User: An arginine on a loop of my target, an archaeal HTH arsR-type domain-containing protein, meets two helices of a minibinder. What surrounds it?

Target: MKLEDVLSSRLRIRIIKVLIQVGELNVSEIARRINANYKSTSMHLKILEDEGVLQHKTYGRIRLYRLNQSSPRARAVQNLVEIWEHANKGERQDYSGMSGVNF

Starting binder: SREALYRLAYELAGRLSPEVAETFRALVENPKDEALFDAFAAALSRAFGDKASDVEMVVDIGLDFLYRVLHAESPEDVREAFEEMVRLIENA

Predicted complex (target, then binder):
């Protein structure tokens, strides 16, 4: 597995970000959130699962995907995303001036 | 009202076929029944034809539609769930 095989697709990055934020989702919900068709989403999910970044569990008839917490690679990607998003939030916190401006 | 939201869902499902509406109504009345879900999924497959040849896909999308209808809080929630089900199957 190569790092570029994980990070070279906008859709794969969107899938990872959505699953970090929400936790677990089925294929159709992921497809809806990343604005992609079902088969493309399913293909990217299989790639990420085969590479050890994601895993799925079956609950009755539903397959739910999540980050593979037992994978060092999945944890590394999650840390990258969380650090990146935290840096963005840090900048926004400096401009929280809406408190007390309410008519 | 909950019943009004379900009636909207049955009406929308009926636009696909009478069978889809009938099987979905039965399923909403007993959502955990596997045989009722199988009948609904089969009805979806027949209504969409070649677009619905992937059984796993139809099952996943159909369950998502059921869940969203059962948890809908407005008519718009129901319409959006229906439109997304149709979009996902047609543009698979």
């Amino acid at each position: 597995m190569k790092l570029e095989d994980v990070l070279s697709s906008r859709l794969r990055i969107r899938i990872i970000k959505v699953l970090i934020q929400v936790g677990e989702l089925n294929v159709s919900e992921i497809a809806r959130r990343i604005n992609a068709n079902y088969k493309s989403t399913s293909m990217h999910l299989k790639i990420l699962e085969d590479e050890g970044v994601l895993q799925h569990k079956t609950y009755g008839r539903i397959r739910l995907y999540r980050l593979n917490q037992s994978s060092p690679r999945a944890r590394a990607v999650q840390n990258l995303v969380e650090i990146w998003e935290h840096a963005n939030k840090g900048e926004r916190q400096d401009y929280s001036g809406m408190s007390g401006v309410n008519f | 009202s909950r019943e009004a939201l379900y009636r909207l869902a049955y009406e929308l499902a009926g636009r696909l076929s009478p069978e889809v509406a009938e099987t979905f109504r039965a399923l909403v009345e007993n959502p955990k029944d596997e045989a009722l879900f199988d009948a609904f999924a089969a009805a979806l497959s027949r209504a969409f034809g070649d677009k619905a040849s992937d059984v796993e896909m139809v099952v996943d999308i159909g369950l998502d539609f059921l869940y969203r209808v059962l948890h809908a809080e407005s008519p718009e929630d129901v319409r959006e769930a229906f439109e997304e089900m149709v979009r996902l199957i047609e543009n698979a």

Reply: That is target Arg61, which forms salt bridges with binder Glu34 and Asp38. Nearby, the binder's fourth helix lies against target Asn26, Ser28, Tyr38 and Ile62. All structures and binding outcomes here are computed predictions, not measurements. Each step alters the baseline, meaning the best binder so far.

User: Does D60R make the binder bind better?

Reply: No, predicted binding is far worse. Binder Asp60, on helix 4, hydrogen-bonds to target Asn26 and Ser28, including the serine's backbone. With arginine, no reliable binding arrangement emerges, probably because a long cation cannot replace a compact hydrogen-bond acceptor. Asp60 stays.

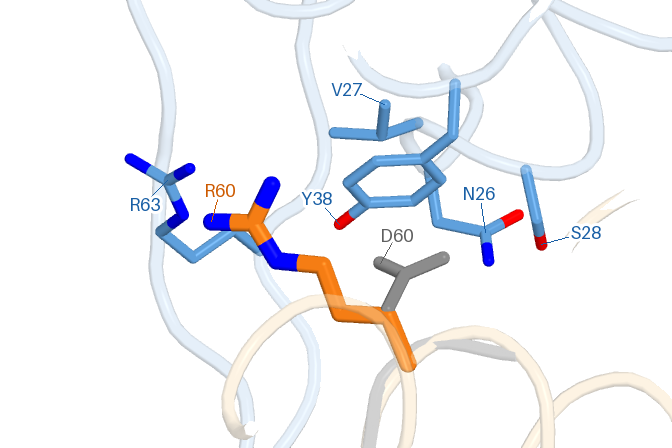
D60R laid onto the earlier design's pose, with the old side chain gray, the new one orange, and target residues including Asn26, Ser28 and Tyr38 blue. Here and below, any dashes link polar atoms that lie close in one sampled model; only those that persist from model to model count as bonds in the text.

User: Characterise the effect of D64F+A92Q.

Reply: Favourable: predicted binding improves greatly, making this the baseline. Binder Asp64 sits near the like-charged target Glu29, whereas Phe64 rests against target Ser28, Glu29 and Arg32, plausibly trading repulsion for packing. At the binder's end, Gln92 adds hydrogen bonding to target Lys39, which alanine only touches. Either replacement could drive the gain.

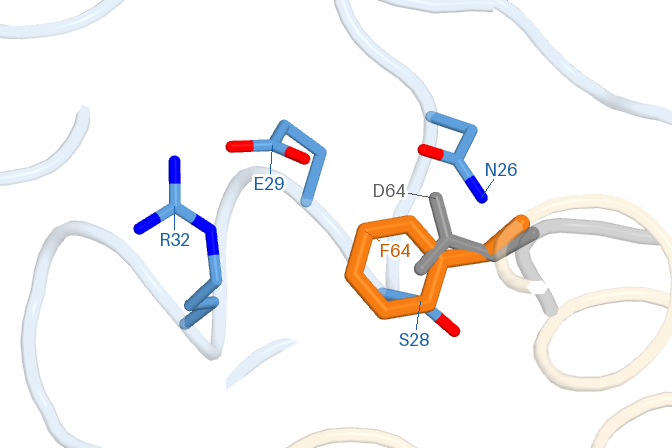
D64F beside target Ser28, Glu29 and Arg32.

User: True or false: M57Q strengthens binding.

Reply: False; modelled binding gets much weaker. Binder Met57, on helix 4, lies against target Tyr38, and the glutamine variant cannot be placed with confidence. A polar amide probably suits that aromatic ring less than methionine's greasy chain does. Met57 stays.

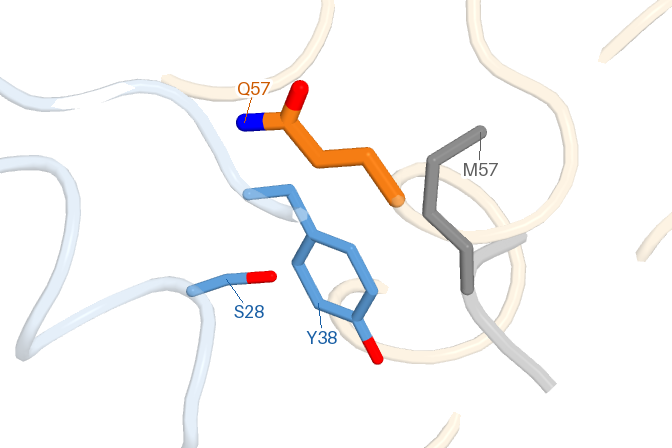
M57Q beside target Ser28 and Tyr38.

User: Can you tell me whether D38K+R68D damages the interface?

Reply: Yes, binding is expected to suffer badly, and the pair is dropped. In the baseline, binder Asp38 pairs with target Arg61, while binder Arg68 sits near target Arg32. The variant has no dependable placement. Lysine may turn attraction to Arg61 into repulsion, but the charge reversals cannot be judged separately.

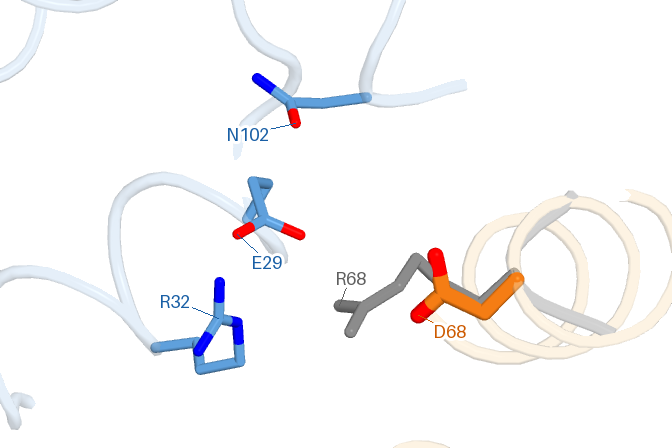
R68D laid onto the earlier design's pose, with target Glu29, Arg32 and Asn102.

User: Does I61F improve binding?

Reply: No, it is predicted to bind far worse. Binder Ile61, on helix 4, nestles against target Tyr38, and phenylalanine leaves the docking uncertain. The larger, rigid ring may not fit there. Ile61 stays.

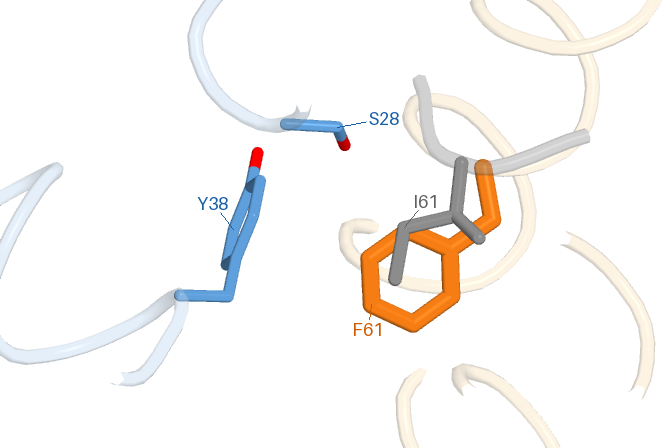
I61F beside target Ser28 and Tyr38.

User: How would you characterise F37L?

Reply: Favourable: computed binding improves, and this becomes the baseline. Binder Phe37, on helix 3, only grazes target Arg61 by this stage, while leucine settles against it. Binder Glu34 also gains contact with that arginine, and binder Asp60 and Ile61 gain backbone hydrogen bonds to target Asn26 and Ser28, respectively. The smaller side chain may let the helices seat more closely.

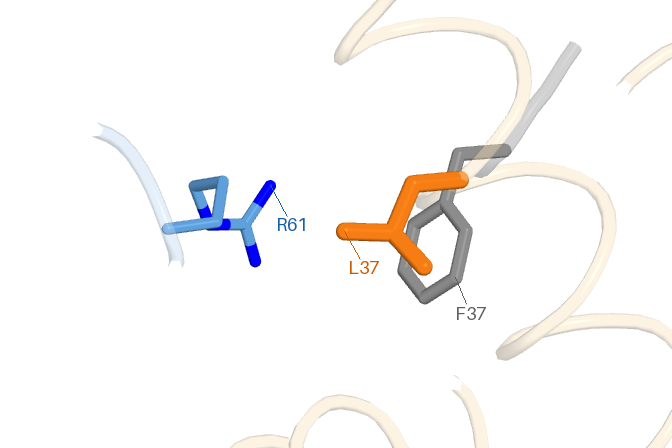
F37L beside target Arg61.

User: True or false: L63G strengthens binding.

Reply: False; predicted binding falls sharply, so leucine stays. Binder Leu63 presses against target Arg61 and Ile62, but glycine hardly reaches Ile62. Binder Phe64 also loses contact with target Arg32, and binder Tyr67 loses its hydrogen bond to target Gly97. Glycine probably leaves a cavity and may loosen helix 4.

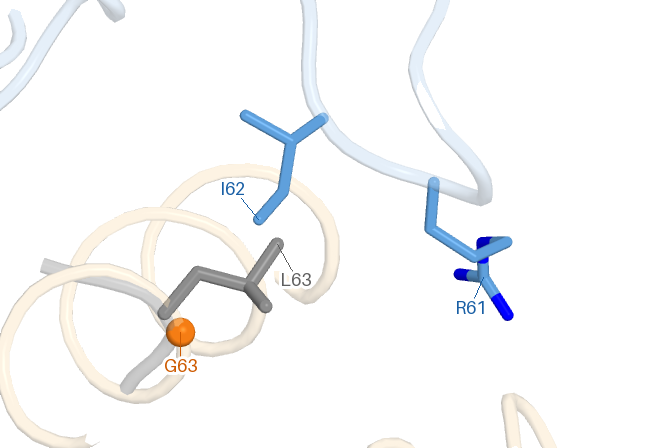
L63G beside target Arg61 and Ile62.

User: Would E56D+F64N damage the interface?

Reply: Yes, binding is expected to suffer, so the baseline stands. The shorter binder Asp56 loses glutamate's salt bridge to target Arg63. Binder Asn64 hydrogen-bonds to target Glu29 but gives up phenylalanine's contact with target Arg32, and binder Arg68 no longer pairs with Glu29. The new bonding apparently fails to cover these losses.

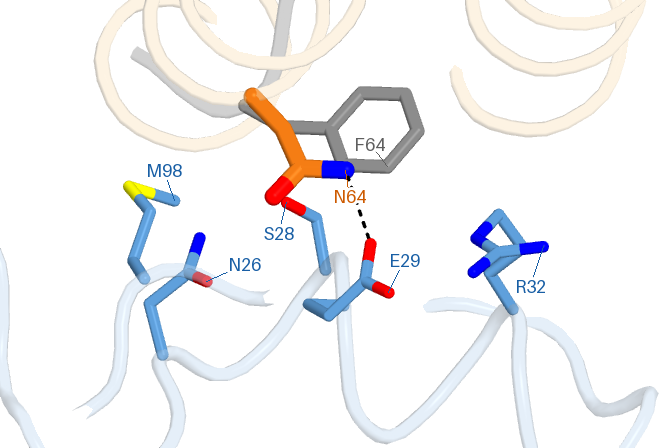
F64N beside target Ser28, Glu29 and Arg32.

User: Does K32G+H71N make it bind better?

Reply: No, predicted binding stays about the same, and neither replacement is kept. Binder position 32 lies in a loop, without lasting target contact as lysine or glycine. Binder His71 merely brushes target Asn102, and asparagine has no steady partner. Both positions appear peripheral.

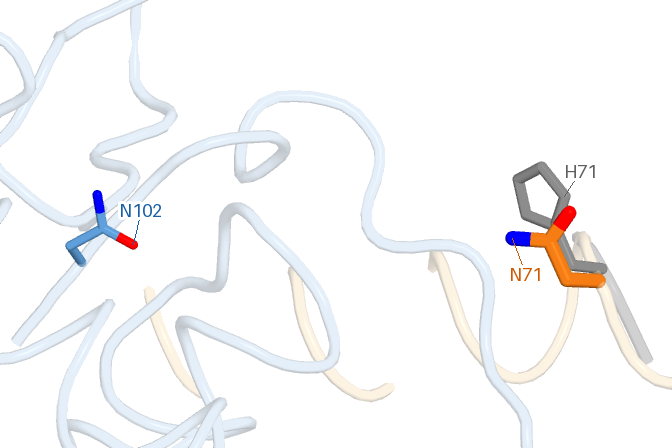
H71N beside target Asn102.

User: Characterise the effect of L63E.

Reply: Unfavourable: modelled binding suffers greatly. Binder Leu63 offers a nonpolar surface to target Arg61 and Ile62, and glutamate yields no convincing complex. Despite the nearby arginine, burying a charge against isoleucine probably costs too much. The baseline is unchanged.

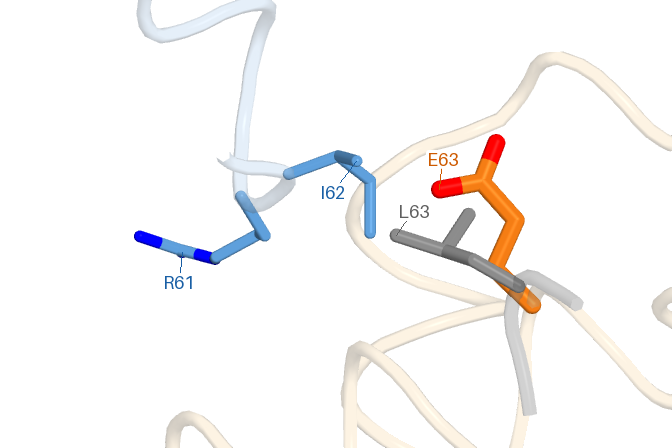
L63E beside target Arg61 and Ile62.

User: True or false: V55E+L63I strengthens binding.

Reply: True, predicted binding improves, and both enter the baseline. Binder Val55, on helix 4, has no lasting target contact, whereas Glu55 forms a salt bridge with target Arg61. Binder Ile63 keeps leucine's contact with target Ile62, though not with Arg61. The added charge pair is a plausible cause, but neither replacement is assessed alone.

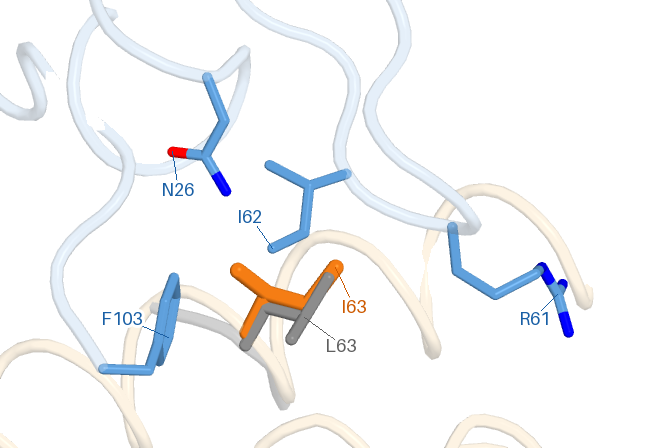
L63I beside target Arg61, Ile62 and Phe103.

User: Can you tell me whether L37Y+F64L harms the interface?

Reply: Yes, binding is expected to suffer severely, so neither is kept. Binder Leu37 contacts target Arg61, and binder Phe64 covers target Ser28, Glu29 and Arg32. With both replaced, the binder's position is uncertain. Tyrosine may crowd Arg61, leucine may cover too little surface, or both.

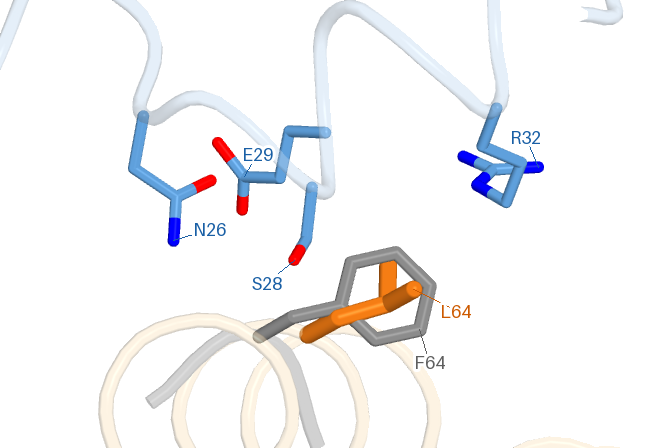
F64L beside target Ser28, Glu29 and Arg32.

User: Does I63A+F64N improve binding?

Reply: No, it is predicted to bind worse, and the baseline holds. Binder Ala63 still touches target Ile62, with less bulk than isoleucine. Binder Asn64 again hydrogen-bonds to target Glu29 while losing target Arg32, and binder Arg68 again loses its salt bridge. This repetition suggests the aromatic ring matters, although each F64N variant carries another replacement.

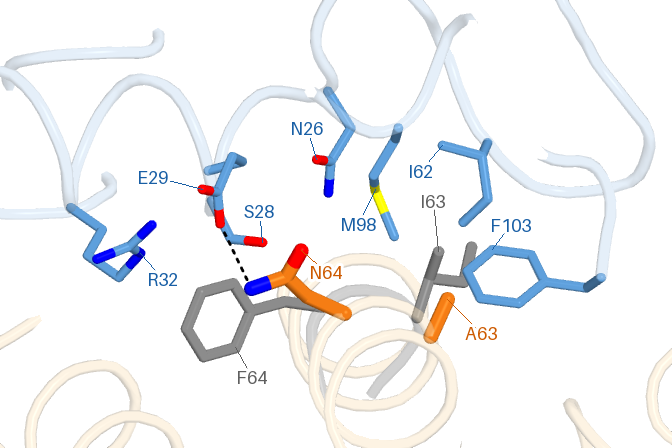
I63A+F64N beside target Ser28, Glu29, Arg32 and Ile62.

User: Characterise the effect of D60N+R87D.

Reply: Unfavourable: computed binding drops steeply, and the pair is set aside. Binder Asn60 hydrogen-bonds to target Tyr38 but loses aspartate's network with target Asn26, Val27 and Ser28. On helix 5, binder Asp87 turns a like-charge approach to target Arg32 into a salt bridge, while binder Glu55 loses its bridge to target Arg61. The lost network probably outweighs the new pairing, though this step cannot isolate it.

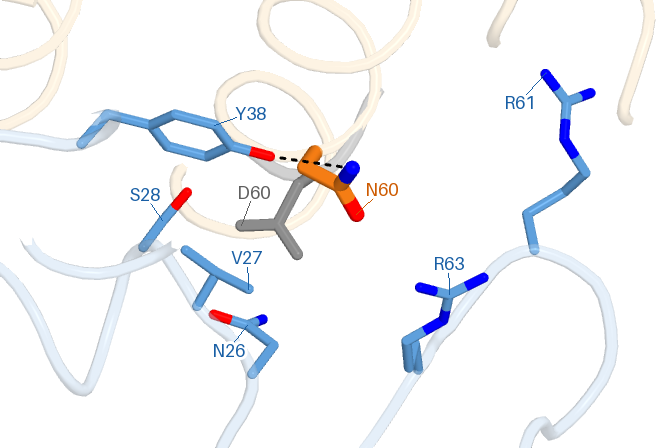
D60N beside target Asn26, Val27, Ser28 and Tyr38.

User: True or false: E34T+I61N strengthens binding.

Reply: False; predicted binding is far weaker, so the baseline remains. Binder Glu34 leans on target Arg61, and binder Ile61 hydrogen-bonds through its backbone to target Ser28. The variant gives no trustworthy arrangement. Asparagine could make the same backbone bond, so the contacts explain this only partly. Both new residues also favor helices less.

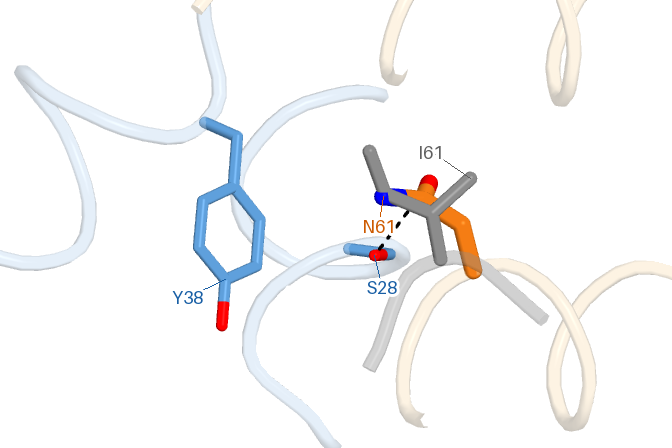
I61N beside target Ser28 and Tyr38.

User: Would L66E+L88D damage the interface?

Reply: Yes, binding is expected to suffer heavily, and both leucines stay. Binder Leu66, on helix 4, meets target Phe103, and binder Leu88, on helix 5, meets target Ser28. With acids there, no credible docking appears. The charges may spoil these contacts or the binder's own helix packing.

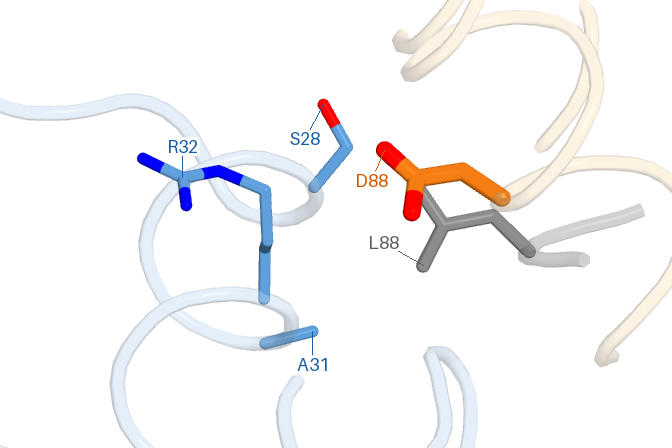
L88D beside target Ser28, Ala31 and Arg32.

User: Which design ranks best overall?

Reply: The one carrying F37L+V55E+L63I+D64F+A92Q, predicted to bind far better than the start.

Its sequence: SREALYRLAYELAGRLSPEVAETFRALVENPKDEALLDAFAAALSRAFGDKASDEEMVVDIGIFFLYRVLHAESPEDVREAFEEMVRLIENQ

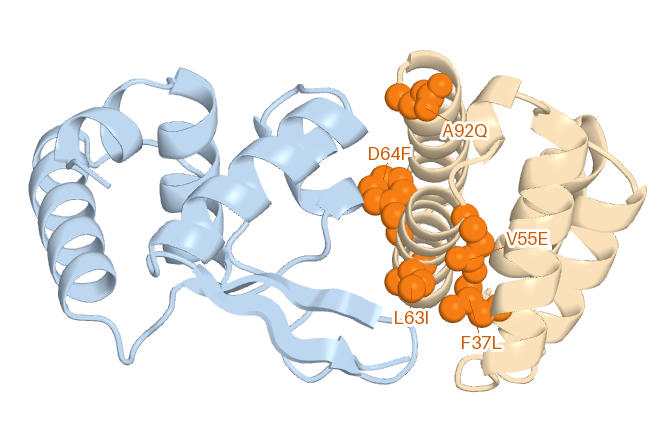
The whole final complex, with the target pale blue, the binder pale orange and side chains that differ from the start as orange spheres.

User: What does this target want from a binder?

Reply: The predictions favor an interface centred on binder helix 4, with Asp60 hydrogen-bonding to target Asn26, Val27 and Ser28. Around it, they favor well-fitted nonpolar binder residues: Met57 against target Tyr38, Ile61 near target Ser28, and isoleucine or leucine at 63 against target Ile62. Paired replacements also support binder Phe64 across target Glu29 and Arg32, and binder Leu66 and Leu88.

For target Arg61, the preferred surroundings combine packing from binder Leu37 with negative charge from binder Asp38 and Glu55. Binder Glu56 pairs with target Arg63, and binder Gln92 hydrogen-bonds to target Lys39, though the individual value of these polar contacts is unresolved.

On the binder, the predictions argue against replacing Asp60, putting glutamine at 57, adding aromatic bulk at 37 or 61, and emptying or charging position 63. Acids seem useful where they can reach the target's arginines without displacing nonpolar packing.